# Reshaping a nanobody against an FMN reductase-like protein

The target was an NADPH-dependent FMN reductase-like domain-containing protein from Alphaproteobacteria: MRTLRIAVLVGSARPGSLNRSLAAAMMRLASEDLSFAVPLIDDLPLFDQDVLAAGLPPQVRRLWTEIDAVDGVLIVTPEHNRSITALLKNALDWLSRPAGANAWTGKPVAIAGASAGRLGTVAAQQHLRAILGYLDMPTMGQPEVYLTLTPGLITPDGEITDATTKAFLLGYMQKFHRWIRHHAKAAEPAQA

The starting binder was a 119-residue nanobody: QVQLQESGGGLVQAGGSLRLSCAASGFDSSISSGGWYRQAPGKEREFVAWIVPLGWTDYADSVKGRFTISRDNAKNTVYLQMNSLKPEDTAVYYCARRVKLGGSLYDYWGQGTQVTVSS

Here is the predicted structure of the unmutated complex.
């Protein structure tokens, strides 16, 4: 059984963000059968049809190739104005556009988020599910991670200080592993 | 039906070169991605290189600057040019091809070809 490659898209560029800490915690809990990369998405120009027409920017080509090559995606996002961040939406937009070569289609994905508020990014995640549905990405439905982050719950290095939260995220990462492995199947077309 | 045939492996001295080929049939090469993984004895299979239909490439850090992946759509073949080989490159190299059909991703794997780099 081969190691599955996962791209983790963090919807915040800020060092020390809550969702960078959540992503780190989730990666630490994962099976050794998953390997993770956290691709840059904050170096992309803002999506622009005229920029696209003049040729895909190098940063977009880089991200496109990174996403195409992985077995699955984990998106960890804050909530800005009841939606996902502009940063994350921009990455989603860019990689949906290369003619005949949408990098997202068929790529399995799961979502998590944390905020200081009691809604735990639930509104952002609902918007994101509609976007991922349009992009035709197999999206893990349960369990959902709407984490209300209290001070000290997750250290900057990704240590979880609450046993109940740790057990929940461990179970989520185990389900995520099964979700990605299900969709990363080696295939032969069915015999006629 | 999909078939993959790897070739080009063998024994080579450190500093030498080899070119691996992965010839495929049973799908349109112009819409597929392809790449190479490798597995050394006692280790997990690891990513080496990837090429997308549009010709862009990605490499593991350990091979950047030494390995070049390329494709020939007319022959439905993906190549891995391996230069400046090191004993650490010794592994079974597996071709992988990724095809999108009906909104689903399908991965096809070759049987593997042995590359051995002697000191």

Numbering runs sequentially along each chain, without an antibody scheme. All structures and binding effects were computed from modelled interfaces, and none was measured.

The site spanned a target helix bearing R61, W64, T65, D68 and A69, along with neighbouring loops and both ends of the chain. The binder's CDR2 lay along that helix through W50, V52 and W56, with W50 and CDR1 residue S33 hydrogen-bonding to target D68. From CDR3, R98 reached target D71 and the backbone just before it, while L105 rested on target G106 and K107. Framework residues covered target R2 and R5.

Each design was made from the best sequence so far, called the parent sequence, and compared with it. Replacements always refer to the binder.

## Design 1

Binding after S to D at position 33, R to K at 98 and D to P at 107 was predicted to be far weaker. No reliable pose emerged. Binder S33 had hydrogen-bonded to target D68, which an aspartate might repel. Lysine offers fewer hydrogen-bond donors than arginine, and proline could keep neither binder D107's salt bridge to target R2 nor a backbone NH. Any of these could have mattered.

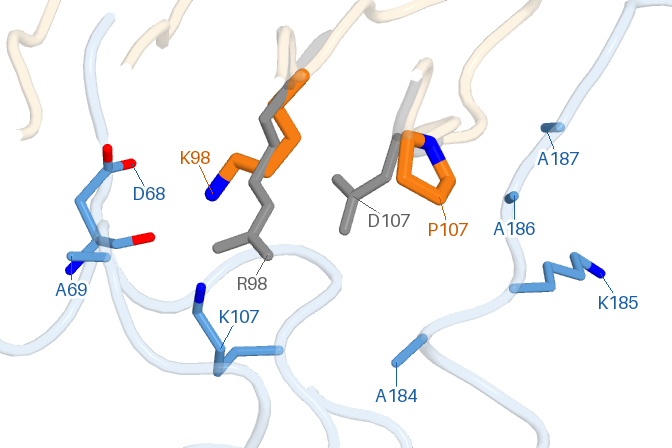
R to K at 98 and D to P at 107 are laid onto the parent's pose near target D68, K107 and A187, with old side chains gray, new ones orange and target residues blue. Dashes in these pictures mark polar contacts in a single prediction; the text goes by what most predictions agree on, which may be fewer bonds.

## Design 2

The predicted effect on affinity of V to S at position 52 and L to G at 54 was strongly detrimental. Binder V52 had sat against target W64, T65 and D68, while L54 only grazed target P98 and A101. The variant could not be placed with confidence, perhaps because shrinking both side chains removed too much nonpolar surface.

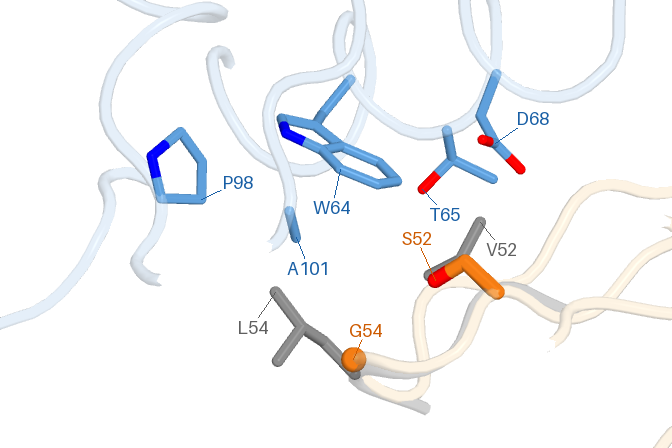
V to S at 52 and L to G at 54 appear on the parent's pose with target W64, T65, D68 and P98.

## Design 3

What R to T at position 98, G to D at 103 and D to T at 107 did to predicted binding was reduce it sharply. The pose became uncertain. Binder R98 had hydrogen-bonded to the backbone of target D68, A69 and V70 and paired with D71, a network probably beyond threonine's reach. The charge that paired binder D107 with target R2 went too.

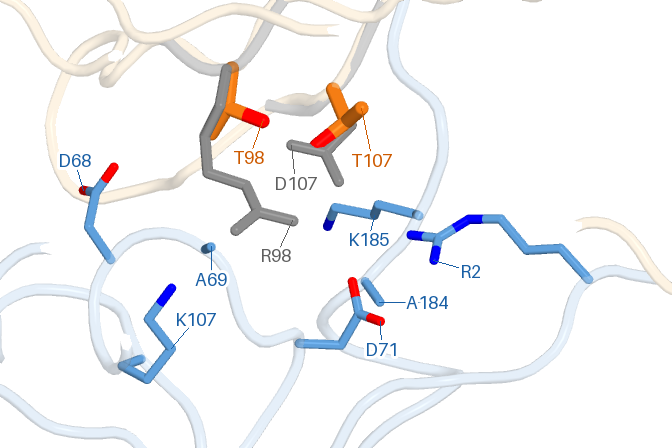
R to T at 98 and D to T at 107 appear on the parent's pose with target R2, D68, A69 and D71.

## Design 4

Modelled binding after V to T at position 52, L to F at 54 and W to F at 56 was weaker. Binder T52 kept valine's contacts, and F54 settled against target W64 and A101. Binder F56 still met target L56 and R61 but lacked tryptophan's contact with W64. With contacts both gained and lost, the cause was unclear.

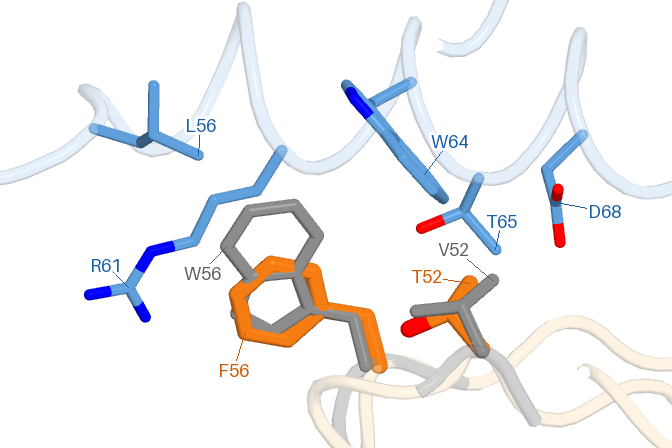
W to F at 56 and V to T at 52 are shown beside target L56, R61, W64 and T65.

## Design 5

The expected effect on affinity of W to H at position 50, W to E at 56 and G to Q at 103 was severely detrimental. No dependable complex was found. Binder W50 had engaged target D68 and A69, and binder W56 had covered target L56, R61 and W64. Trading both indoles for smaller, more polar groups plausibly loosened the hold on the helix.

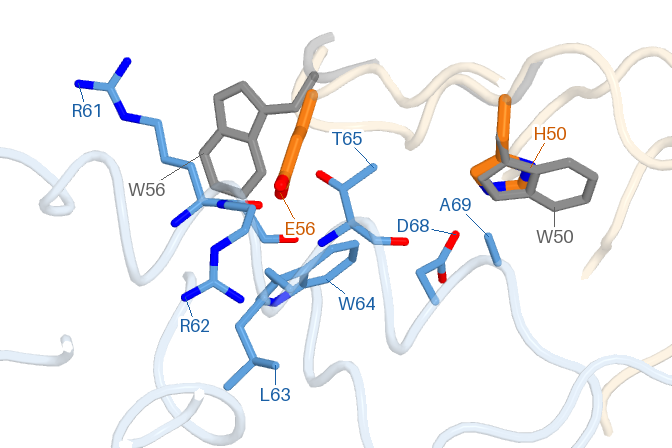
W to H at 50 and W to E at 56 are overlaid on the parent's pose near target R61, W64 and D68.

## Design 6

Together, V to D at position 52, W to F at 56, D to L at 58 and L to I at 105 improved predicted binding. Binder D52 gained a hydrogen bond to target T65, and L58 lay against target E66, where the old aspartate had made only glancing contact. Binder F56 retained just target R61, while I105 kept leucine's partners. Elsewhere, binder K100 bonded to the backbone of target T105 and binder Y106 reached target E188 and P189, as binder D107's hydrogen bond and Y108's packing with target A187 disappeared.

The bond to target T65 and the removal of an acid near E66 may have helped, though neither was isolated. All four replacements entered the parent sequence.

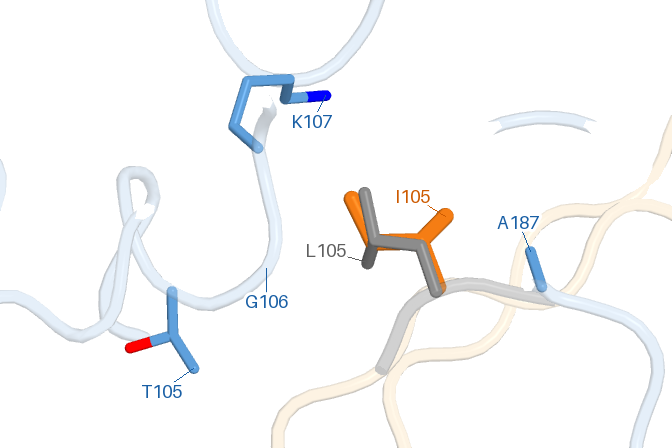
L to I at 105 is shown with target T105, G106, K107 and A187.

## Design 7

Binding after R to Y at position 98 and Y to A at 108 was computed to be much weaker. There was no trustworthy pose to inspect. Tyrosine could not reproduce binder R98's salt bridge to target D71, and alanine removed the ring that had leaned on target P189.

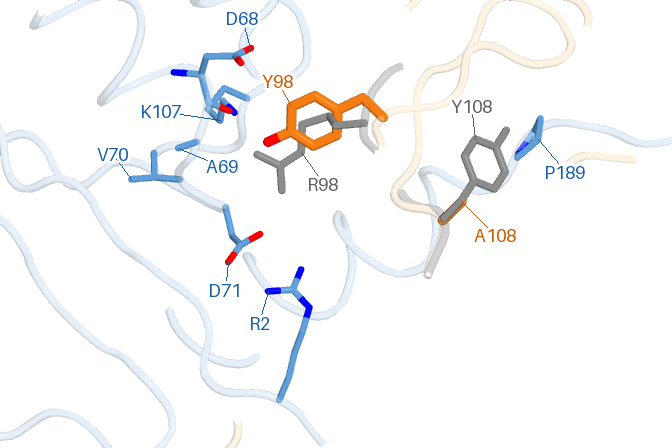
R to Y at 98 and Y to A at 108 appear on the parent's pose with target D68, D71 and P189.

## Design 8

The predicted effect on affinity of S to N at position 33, D to I at 52, L to F at 54 and Y to R at 106 was highly detrimental. The binder's placement was unresolved. Isoleucine could not keep the side-chain hydrogen bond to target T65, and asparagine may have fitted poorly beside target D68. Binder Y106's aromatic packing along target A187 to P189 was also given up.

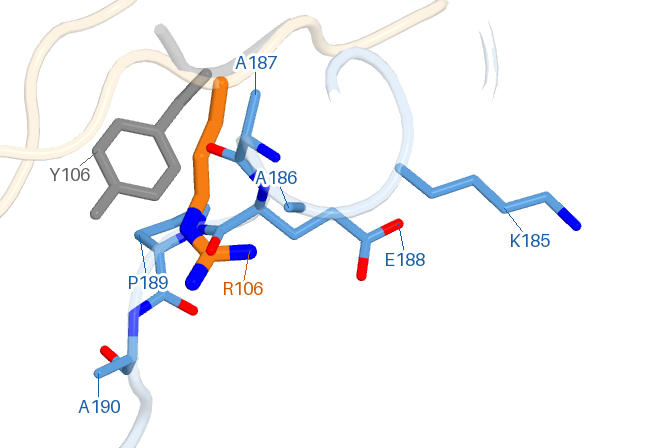
Y to R at 106 is laid onto the parent's pose beside target A187, E188 and P189.

## Design 9

What R to V at position 98 and Y to I at 106 did to modelled binding was reduce it greatly. No convincing pose remained. Valine's side chain offered nothing to target D71 or the nearby carbonyls, and isoleucine may have covered target A187 to P189 less well than tyrosine had.

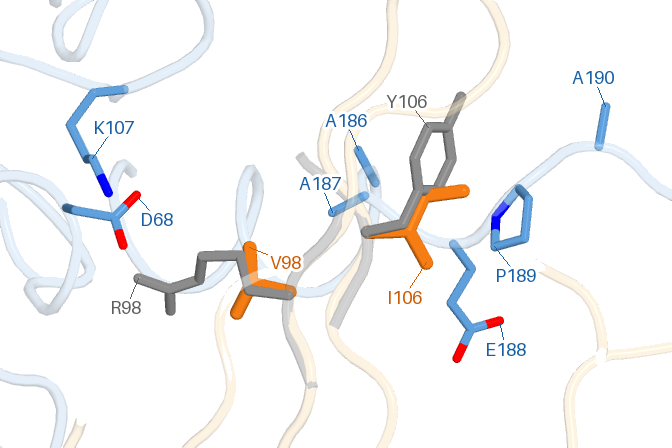
R to V at 98 and Y to I at 106 appear on the parent's pose with target D68, K107 and P189.

## Design 10

Binding after W to Y at position 50, L to E at 54 and G to L at 103 was predicted to be far weaker. The complex was poorly defined. Tyrosine holds its donor differently from tryptophan and may have missed target D68. Binder G103 had skimmed target T105, G106 and D136, where leucine might not fit.

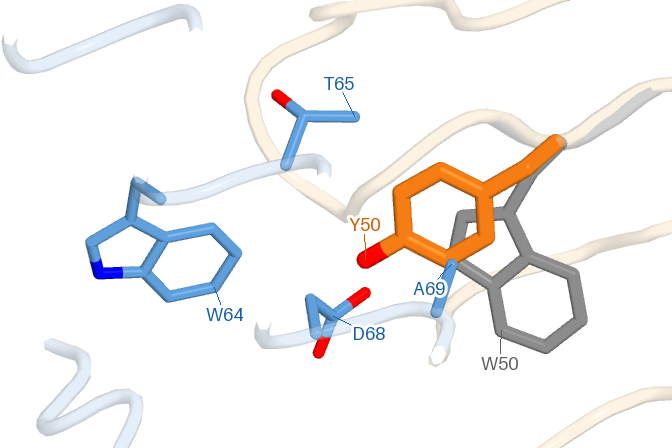
W to Y at 50 is overlaid on the parent's pose near target W64, T65, D68 and A69.

## Design 11

The computed effect on affinity of I to T at position 31 and L to S at 101 was beneficial. Neither position touched the target consistently, before or after. Binder F56 picked up target L56, while binder R45 and Y106 lost their packing on target R2 and E188, respectively. These shifts did not readily explain the gain, which may have come indirectly through loop conformation. Both replacements were carried forward.

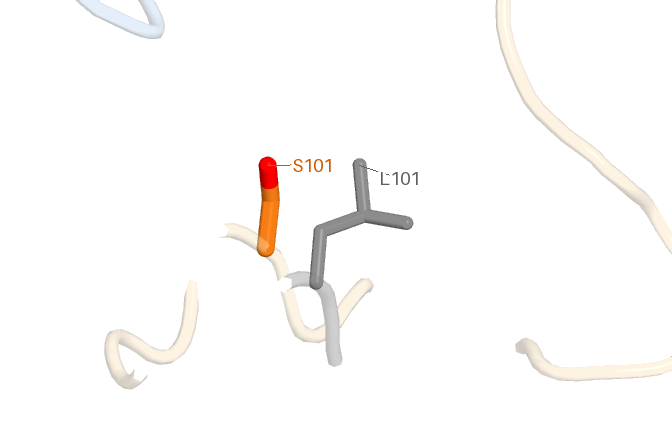
L to S at 101 is shown, with no target residue near enough to draw.

## Design 12

The variant with S to M at position 33, D to Y at 52 and Y to M at 106 had greatly reduced predicted binding. It adopted a different pose. Binder M33 merely brushed target A69, without serine's bond to D68. Binder Y52 lay on target R5, whereas the aspartate had engaged the helix, and binder M106 found no stable partner. Bulky groups replacing short hydrogen-bonding ones may have forced the move.

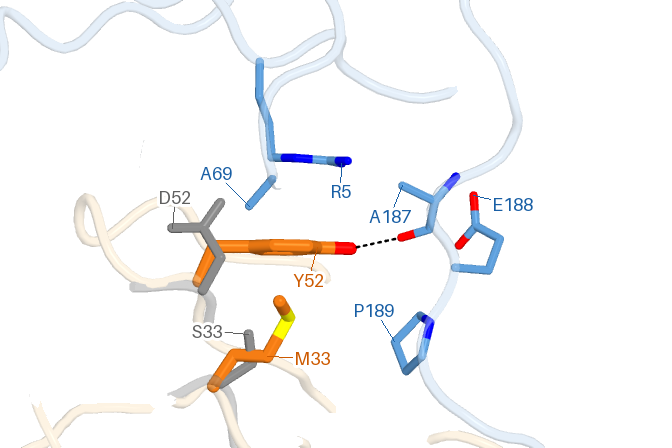
D to Y at 52 and S to M at 33 are shown near target R5 and A69, with the old binder laid onto the new pose.

## Design 13

Binding after D to S at position 52, L to F at 54 and S to R at 104 was predicted to be stronger. Binder S52 kept the hydrogen bond to target T65 without placing a negative charge beside D68. Where leucine had met target W64 and A101, binder F54 spread across target L56, R61, W64 and P98. Binder R104 only grazed target A186.

Binder F56 shifted from target L56 to R62 and T65, and binder L58 also reached T65, although binder Y37 left target R5 and binder D107 lost its salt bridge to target R2. Serine at 52 and phenylalanine at 54 had each appeared in unsuccessful designs, so their value probably depended on their neighbours. This became the parent sequence.

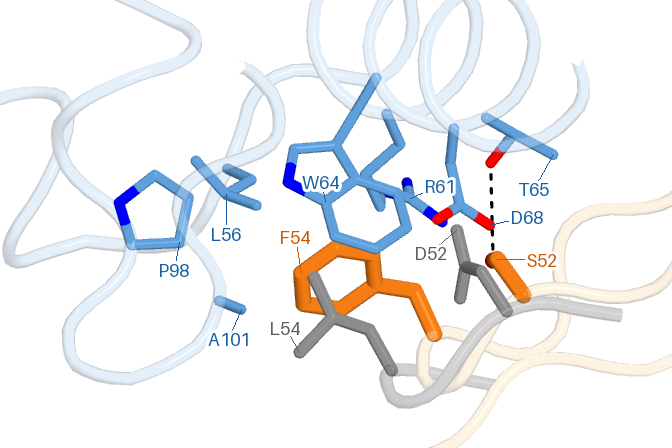
L to F at 54 and D to S at 52 are shown among target L56, R61, W64, T65 and P98.

## Design 14

The expected effect on affinity of F to L at position 54 and L to D at 58 was strongly detrimental, although both restored starting residues. Binder L54 reached only target A101, abandoning the patch around W64, and binder D58 kept target T65 but lost E66. Binder S52 also let go of target T65, and F56 of target R62. Contacts with target R2, R5 and L56 returned, but apparently could not compensate for the losses along the helix.

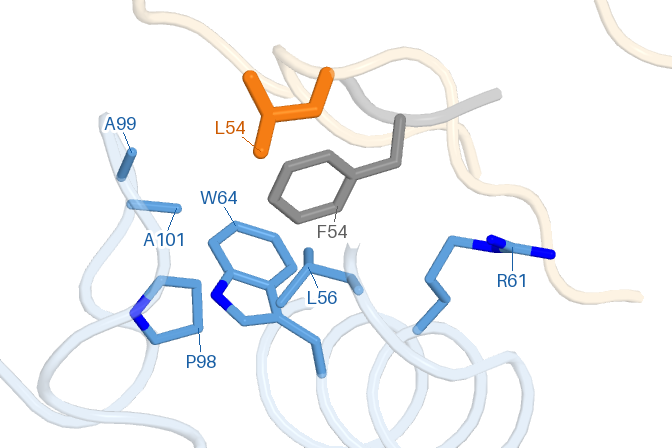
F to L at 54 is shown with target L56, R61, W64, P98 and A101.

## Design 15

What W to Y at position 50, S to N at 52, F to T at 54 and L to K at 58 did to predicted binding was reduce it drastically. No credible pose was obtained. The old side chains had collectively covered the target helix from R61 to A69, so the loss could not be assigned to one replacement.

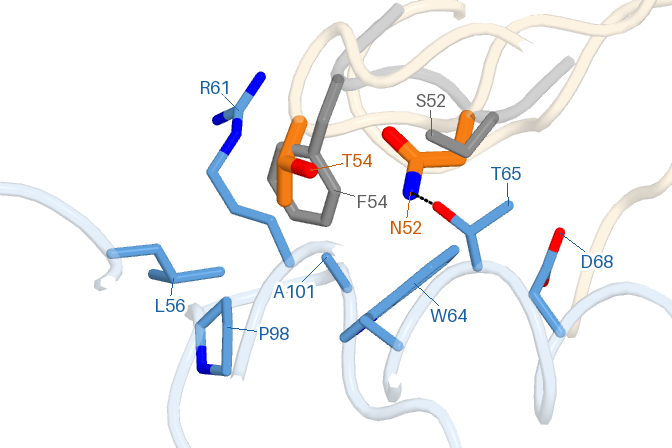
F to T at 54 and S to N at 52 are shown near target R61, W64, T65 and P98.

## Design 16

Modelled binding after P to D at position 53, D to S at 107 and Y to T at 108 was much weaker. The binder's orientation was uncertain. Its P53 had rested on target W64, D107 on target A187 and Y108 on target P189. Losing proline may have loosened CDR2, while the smaller CDR3 residues probably offered the target's tail less surface.

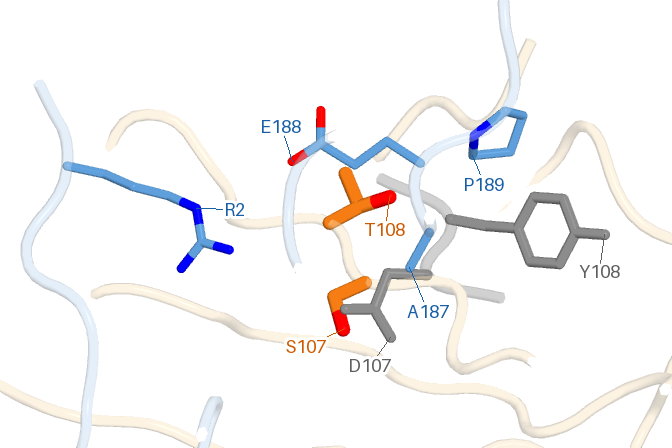
D to S at 107 and Y to T at 108 are shown with target R2, A187, E188 and P189.

## Design 17

The predicted effect on affinity of S to L at position 33, G to R at 103, I to V at 105 and Y to A at 108 was severely detrimental. No pose could be trusted. Leucine removed the hydroxyl that had bonded to target D68, and arginine added bulk near target G106. Valine and alanine trimmed side chains that had covered target G106, K107 and P189.

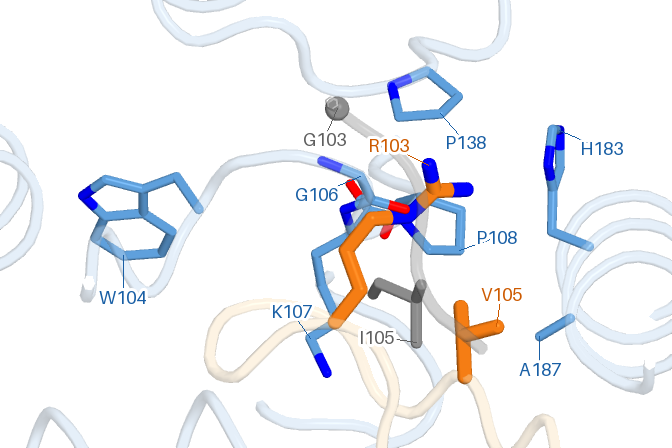
G to R at 103 and I to V at 105 appear on the parent's pose with target W104, G106 and K107.

## What this target wants from a binder

Design 13 was the best overall, with far stronger predicted binding than the start and a confidently modelled interface: QVQLQESGGGLVQAGGSLRLSCAASGFDSSTSSGGWYRQAPGKEREFVAWISPFGFTLYADSVKGRFTISRDNAKNTVYLQMNSLKPEDTAVYYCARRVKSGGRIYDYWGQGTQVTVSS

It differed from the starting nanobody by carrying T31, S52, F54, F56, L58, S101, R104 and I105.

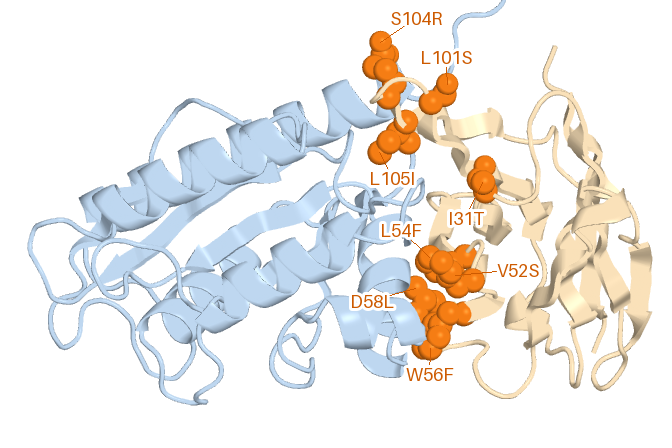
The whole final complex is shown with the target pale blue, the binder pale orange and side chains that differ from the start as orange spheres.

The predictions favored broad nonpolar coverage of the target helix: proline at binder position 53, aromatic rings at 54 and 56, and leucine at 58 beside target E66. At binder position 52, they favored a small side chain hydrogen-bonding to target T65.

Every improved design kept the same polar anchors, with binder S33 and W50 bonding to target D68 and binder R98 joining target D71 and the preceding backbone. Around these, binder K100 bonded to the target's loop backbone, an aliphatic residue at 105 covered target G106 and K107, and tyrosines at 106 and 108 lay by the target's tail.

Because replacements always came in groups, these preferences remain inferences. The predictions argued against replacing the anchors, enlarging binder G103, shrinking binder Y108 or stripping nonpolar surface from CDR2.